User: The target is a response regulator receiver domain-containing protein from Bacteroidota.

Target sequence: MKKVLLIEDDAPLCLLLEKILKNTCEIFIINDGMEAWSWLTDGNTPDLIISDLKLPNLDGIELLENLSNSGLFTNIPVIVLSGYEDGSKRRRCLELGAFTYLLKPFDPQSLVTEVDRALAFRKENLLVN

Starting minibinder sequence: MSEIIKQLIAYGRRLAKQYLDPEIKKEFNKRLDYYENNPDSEDAEDELLDILMEIQKEIYKARQ

Predicted complex (target, then binder):
Amino acid sequence: MKKVLLIEDDAPLCLLLEKILKNTCEIFIINDGMEAWSWLTDGNTPDLIISDLKLPNLDGIELLENLSNSGLFTNIPVIVLSGYEDGSKRRRCLELGAFTYLLKPFDPQSLVTEVDRALAFRKENLLVN
Amino acid sequence: MSEIIKQLIAYGRRLAKQYLDPEIKKEFNKRLDYYENNPDSEDAEDELLDILMEIQKEIYKARQ
């Protein structure tokens, strides 16, 4: 079963996302951006990252910057799930290599669809490389 | 009432207040009221998550 790192500090949203994705993937939850970065740099490799932008200690844009500056994480798709409707934040995330940017509140089926797309992208990239 | 049950109810109320038409909001608030008054009911967490999923779907339909 595919492993997803969920970086989200809102506990009810974490539970909702686990319920929505329970038949798709295994979810590992970290609620702090710096802890998520440390977990990744400790050699843990998820198949997909879902990240909020508003996070304590290291925000999601800073996390994306760290991921984009390191060659170790280039094949891991990142879905940004954000409450910011600001087009500049969306553009910045996509420039930094985010697979897609979804707004909260989200359609549960659309989220499942994007997760499936991202996991398929990951699998195809691993086969080519 | 457990902290997570309070958080689930509060989240549902915020979404309903911010995004739903008054009649739809009223119906969801009735369902949330039940769990606010019965927080120890069997499967309260899972039922509240079902309500949250329904609220999300209603918001998406309204954006269409």

Reply: All structures and effects of sequence changes discussed here are computed predictions, not measurements.

User: Is the Q56L mutant predicted to bind more tightly than the starting design?

Reply: Yes, far more tightly in the prediction, and it becomes the reference for further edits. In the binder's third helix, Gln56 lies against target Leu16 and Pro108 and hydrogen-bonds to the backbone of target Phe106. Leucine gives up that bond but keeps both nonpolar neighbours, which suggests that this spot suits a hydrophobic side chain better than a polar amide.

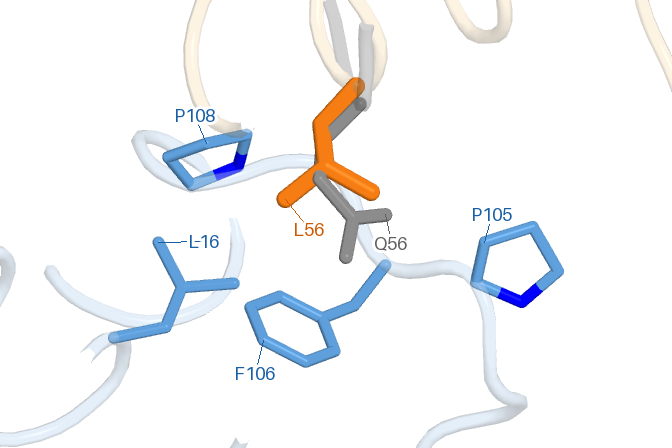
Q56L beside target Leu16, Pro105, Phe106 and Pro108, with the old side chain gray, the new one orange and target residues blue. Each close-up shows one of several predicted models, with close polar atoms joined by dashes; the text follows the consensus of the predictions, so the two can differ.

User: Does Y11H/R63A sacrifice predicted binding strength?

Reply: No, predicted strength is preserved, and the reference stays. In the first helix, Tyr11 only grazes target Pro12, Leu13 and Leu16, while histidine settles against Pro12. In the third, Ala63 loses arginine's hydrogen bond to the backbone of target Pro105, but binder Tyr60 takes up such a bond, perhaps compensating.

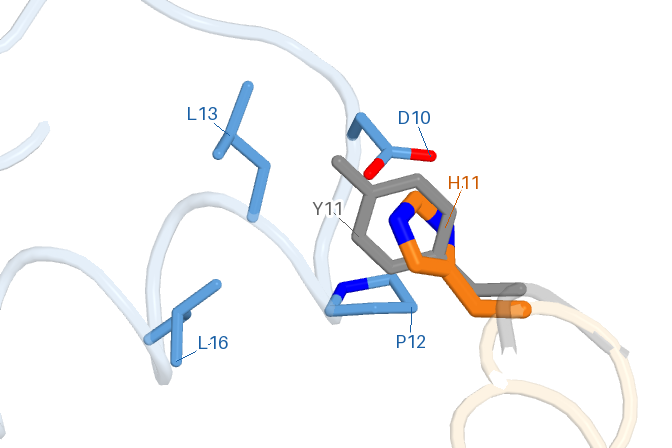
Y11H with target Asp10, Pro12, Leu13 and Leu16.

User: Describe the change in predicted affinity from Y11A/L49I.

Reply: Predicted affinity holds steady, so neither edit is kept. Ala11 touches target Pro12, and Ile49, in the third helix, meets target Leu15, Leu16 and Lys19 just as leucine does. The loosely placed tyrosine ring seems to contribute little in this reference.

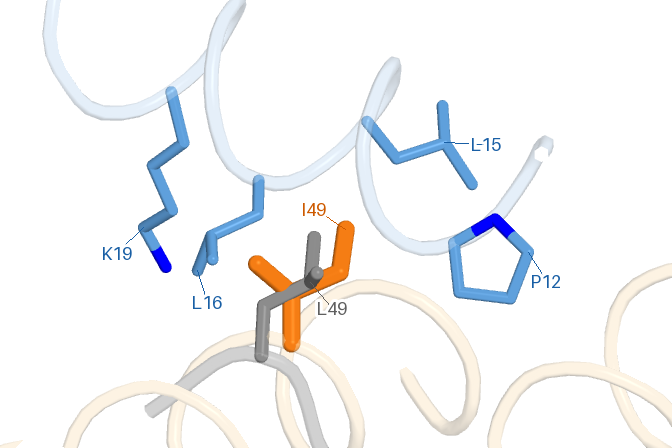
L49I with target Pro12, Leu15, Leu16 and Lys19.

User: Is L8I/Y19L bad news for predicted binding?

Reply: No, the prediction is neither good nor bad, and the reference stands. Either side chain at position 8, in the first helix, rests on target Pro12. Replacing Tyr19 in the binder's loop removes its contact with target Pro105, but binder Gln18 now reaches that proline, which may offset the loss.

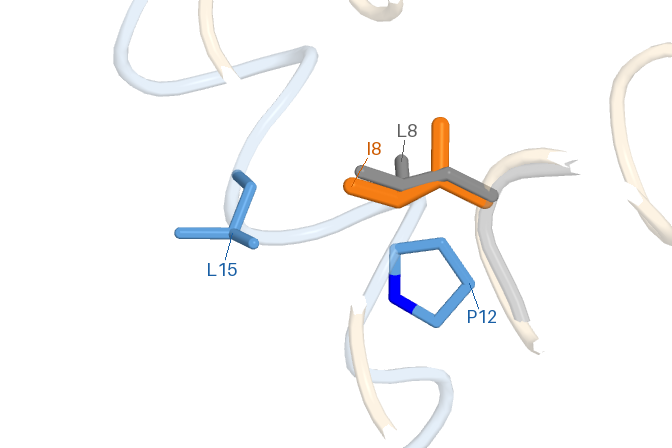
L8I with target Pro12 and Leu15.

User: Does A16P/Y60A improve modelled binding?

Reply: Yes, modelled binding improves, and this mutant becomes the reference. Binder Ala16, in the loop, has no lasting contact with the target, whereas proline sets its ring against target Pro105, which binder Tyr19 leaves. In the third helix, Ala60 retains tyrosine's contact with target Asp107. Binder Tyr11 also gains target Leu13, and binder Arg14 forms a salt bridge with target Asp10. The first helix may be better seated, though neither edit can be credited alone.

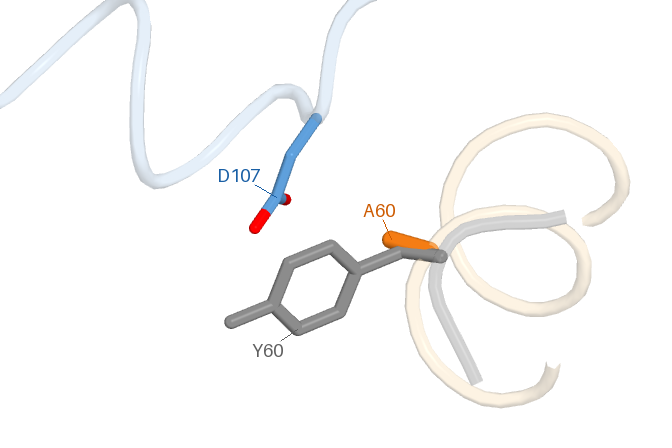
Y60A with target Asp107.

User: Is the Q7K mutant expected to bind more tightly than the reference?

Reply: No, it is expected to bind about as tightly, and the edit is dropped. Glutamine and lysine both lean on target Pro12 from the first helix, and the added charge finds no partner on the target.

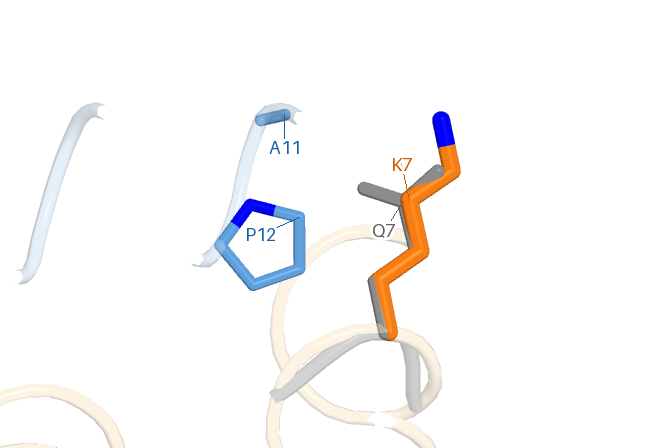
Q7K with target Ala11 and Pro12.

User: Does I4M/M53I cost any predicted strength?

Reply: No, predicted strength improves, and both edits enter the reference. Met4, in the first helix, covers target Ala11 and Leu15 as isoleucine does. Ile53, in the third, keeps methionine's contacts with target Leu16, Lys19 and Ile20 but not Pro108. A snugger hydrophobic fit is possible, but the contacts do not explain the gain or show which edit supplies it.

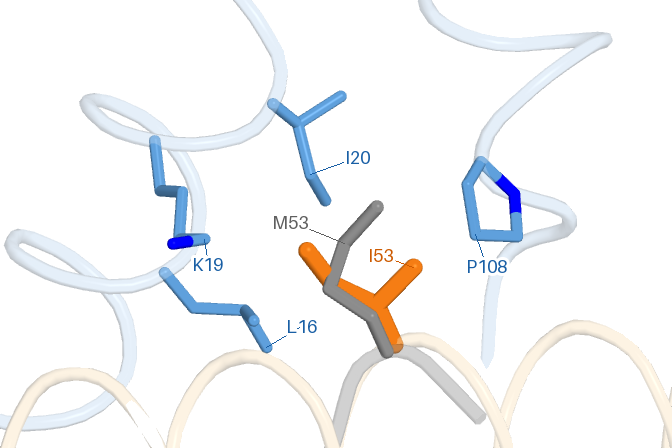
M53I with target Leu16, Lys19, Ile20 and Pro108.

User: How does predicted affinity change with L49R?

Reply: Predicted affinity falls, so Leu49 stays. Arginine still lies along target Leu15, Leu16 and Lys19 and adds a hydrogen bond to the backbone of that Leu15, while binder Met4 loses target Ala11. Placing a positive charge among leucines and beside a lysine probably costs more than the bond returns.

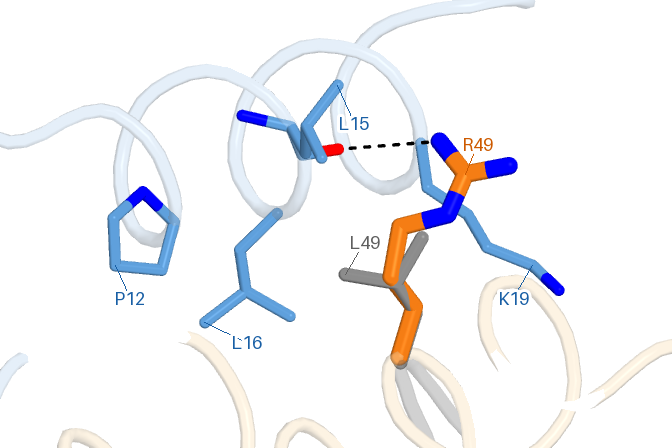
L49R with target Pro12, Leu15, Leu16 and Lys19.

User: Is Y11F/Q18G bad news for modelled binding?

Reply: No, modelled binding neither gains nor suffers, and the reference is unchanged. Phe11 keeps tyrosine's contacts with target Pro12, Leu13 and Leu16 and also touches Asp10. Binder loop position 18 has no regular contact with the target as either glutamine or glycine.

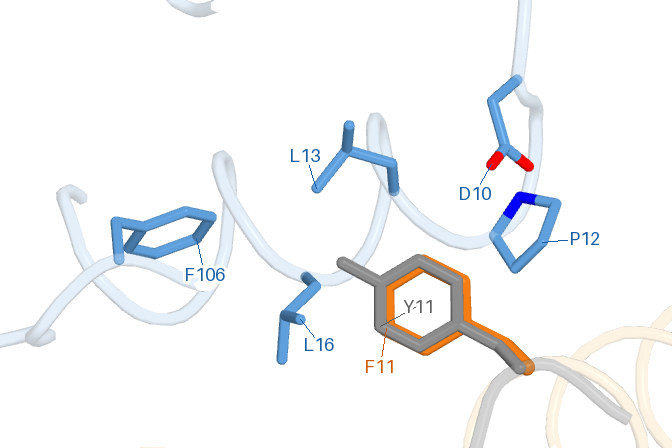
Y11F with target Asp10, Pro12, Leu13, Leu16 and Phe106.

User: Does D40E/K57Q improve predicted binding?

Reply: No, it is predicted to be roughly neutral and is not carried forward. Neither acid at binder loop position 40 engages the target. In the third helix, Gln57 rests on target Pro108 as lysine does, so that contact appears not to need a charge.

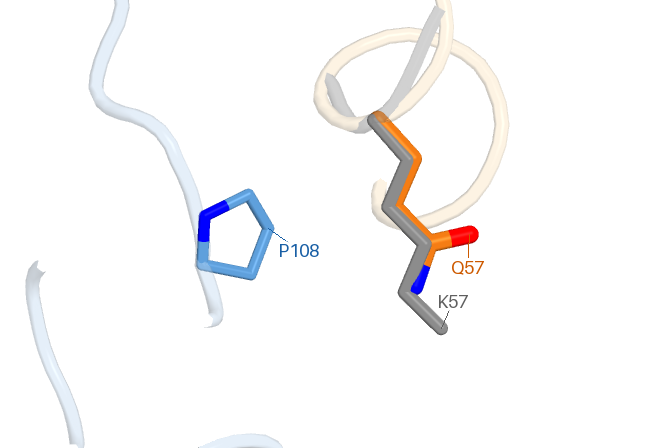
K57Q with target Pro108.

User: Does L8I/E27D make this a better or a worse binder in the prediction?

Reply: Neither; predicted binding stays comparable, and the reference holds. Ile8 preserves leucine's contact with target Pro12, and position 27, in the binder's second helix, stays out of the interface with either acidic side chain.

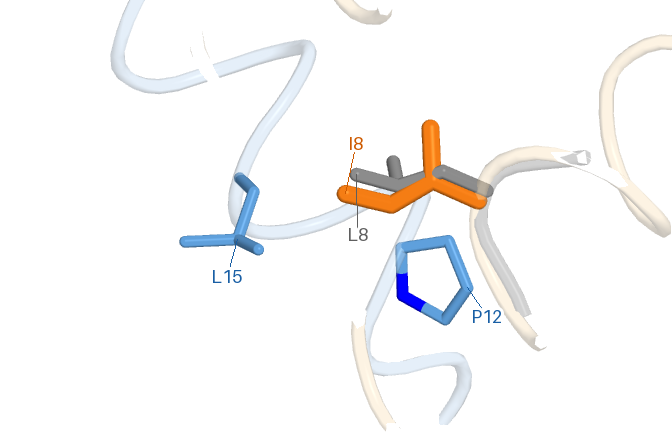
L8I beside target Pro12 and Leu15.

User: Is Y11F alone predicted to give tighter binding than the reference?

Reply: No, predicted binding is about as tight, and Tyr11 remains. Both rings cover target Pro12, Leu13 and Leu16, so the tyrosine hydroxyl looks dispensable.

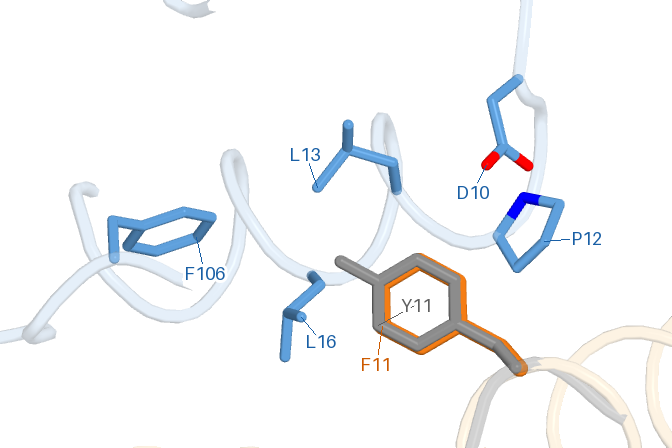
Y11F beside target Asp10, Pro12, Leu13, Leu16 and Phe106.

User: Does R14L/L56I sacrifice computed binding strength?

Reply: Yes, a great deal of computed strength is lost, and the reference stays. Leu14, in the first helix, cannot make arginine's salt bridge with target Asp10 and loses touch with the target. Leu56 nestles among target Leu16, Pro105, Phe106 and Pro108, but isoleucine reaches only the prolines, perhaps because it branches closer to the backbone. Either edit, or both, could be responsible.

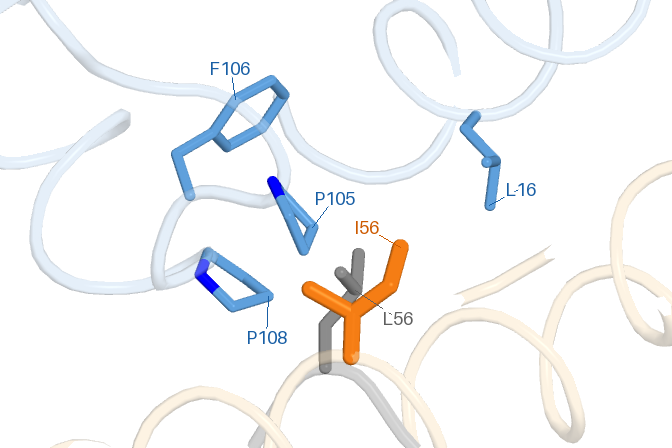
L56I with target Leu16, Pro105, Phe106 and Pro108.

User: What happens to predicted affinity with L8I alone?

Reply: Predicted affinity holds steady, and Leu8 is retained. Both isomers touch target Pro12, so the position of the branch seems unimportant here, in line with the earlier mutants containing this edit.

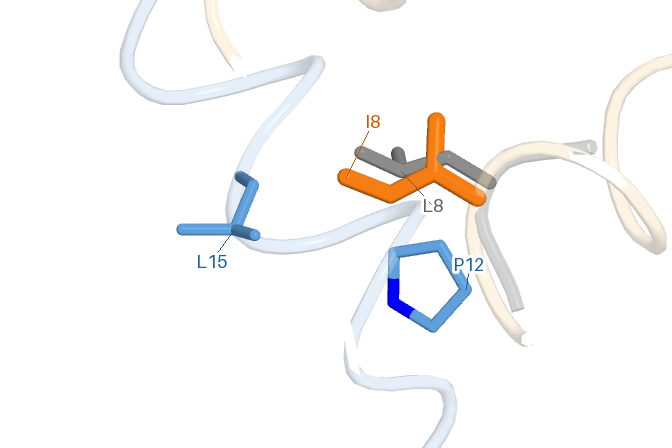
L8I near target Pro12 and Leu15.

User: Is Y11Q/L56I bad news for predicted binding?

Reply: Yes, the prediction is very bad news, and neither edit is kept. Gln11 abandons the ring's contacts with target Pro12, Leu13 and Leu16, and Ile56 holds only target Pro108. Binder Arg14 also loses its salt bridge to target Asp10, and binder Leu52 parts from target Leu16. Another steep fall involving L56I casts suspicion on that edit, but losing the aromatic ring could matter too.

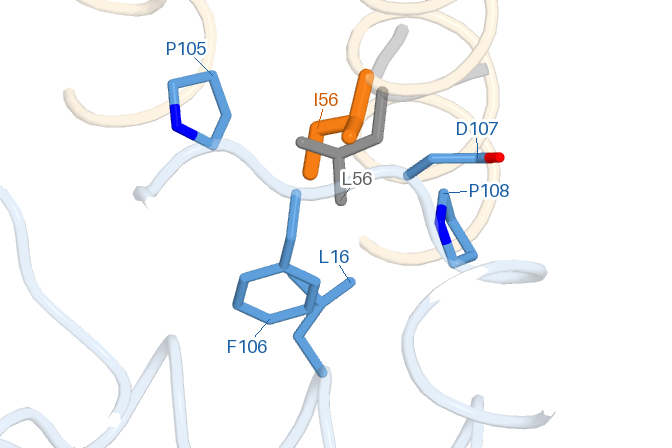
L56I with target Leu16, Pro105, Phe106, Asp107 and Pro108.

User: Is L49F/L56A predicted to make a better or a worse binder?

Reply: A far worse binder by prediction, so the reference stands. Phe49 keeps leucine's contacts with target Leu15, Leu16 and Lys19, but Ala56 loses target Leu16 and merely brushes Pro105, Phe106 and Pro108. Binder Met4, Leu8 and Tyr11 lose target Ala11, Pro12 and Leu16, respectively. New contacts, including a hydrogen bond from binder Arg63 to the backbone of target Leu103, apparently fail to compensate. Alanine may leave a hollow, and the bulkier phenylalanine may displace the first helix; this mutant cannot separate the two.

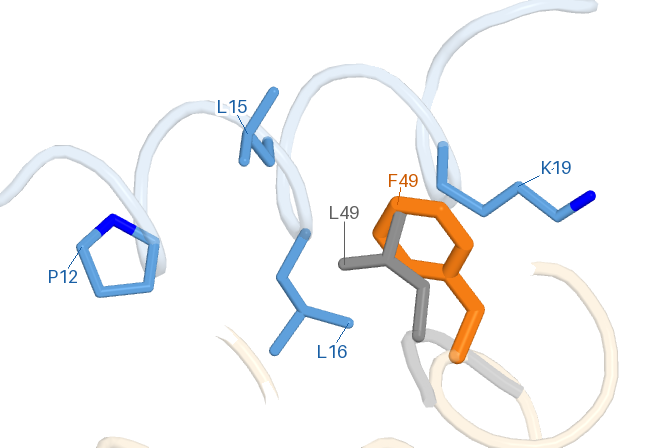
L49F with target Pro12, Leu15, Leu16 and Lys19.

User: Which design comes out best overall?

Reply: The one carrying I4M/A16P/M53I/Q56L/Y60A. It is predicted to bind far better than the start, and its interface is modelled with confidence.

Final sequence: MSEMIKQLIAYGRRLPKQYLDPEIKKEFNKRLDYYENNPDSEDAEDELLDILIEILKEIAKARQ

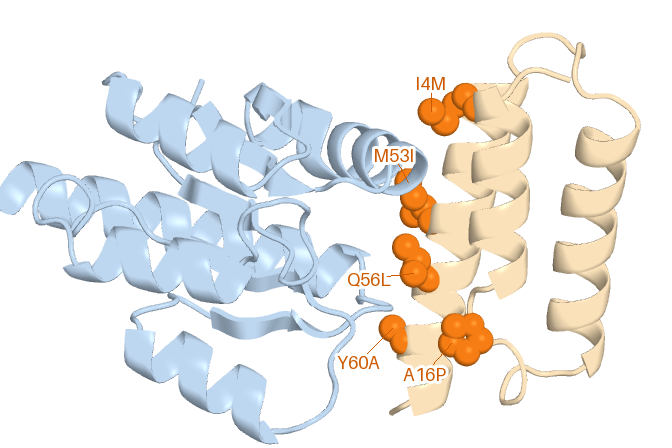
The final complex, with the target pale blue, the binder pale orange and the side chains that differ from the start as orange spheres.

User: What does this target want from a binder?

Reply: The predictions favor hydrophobic coverage of the target helix bearing Pro12, Leu15, Leu16 and Ile20, and of the neighbouring stretch from Pro105 to Pro108. Binder position 56 bridges the two, and leucine there is the only gain traced to a single edit. Nonpolar side chains at binder positions 4, 8, 49, 52 and 53 cover the target helix, joined by tyrosine or phenylalanine at 11. Met4 with Ile53 is favored as a pair, as is Pro16 with Ala60, the proline resting on target Pro105.

Around this patch, the best design has salt bridges from binder Arg14 to target Asp10 and from binder Asp46 and Asp50 to target Lys19, plus a hydrogen bond from binder Arg63 to the backbone of target Pro105, though no mutant isolates their worth. Binder positions 7, 8, 18, 27, 40 and 57 tolerate the replacements tried, without gain.

The predictions argue against arginine at 49 and glutamine at 56, even though each offers a hydrogen bond. They also disfavor every mutant that puts isoleucine or alanine at 56, although the accompanying loss of Arg14, loss of the ring at 11 or added bulk at 49 may share the blame.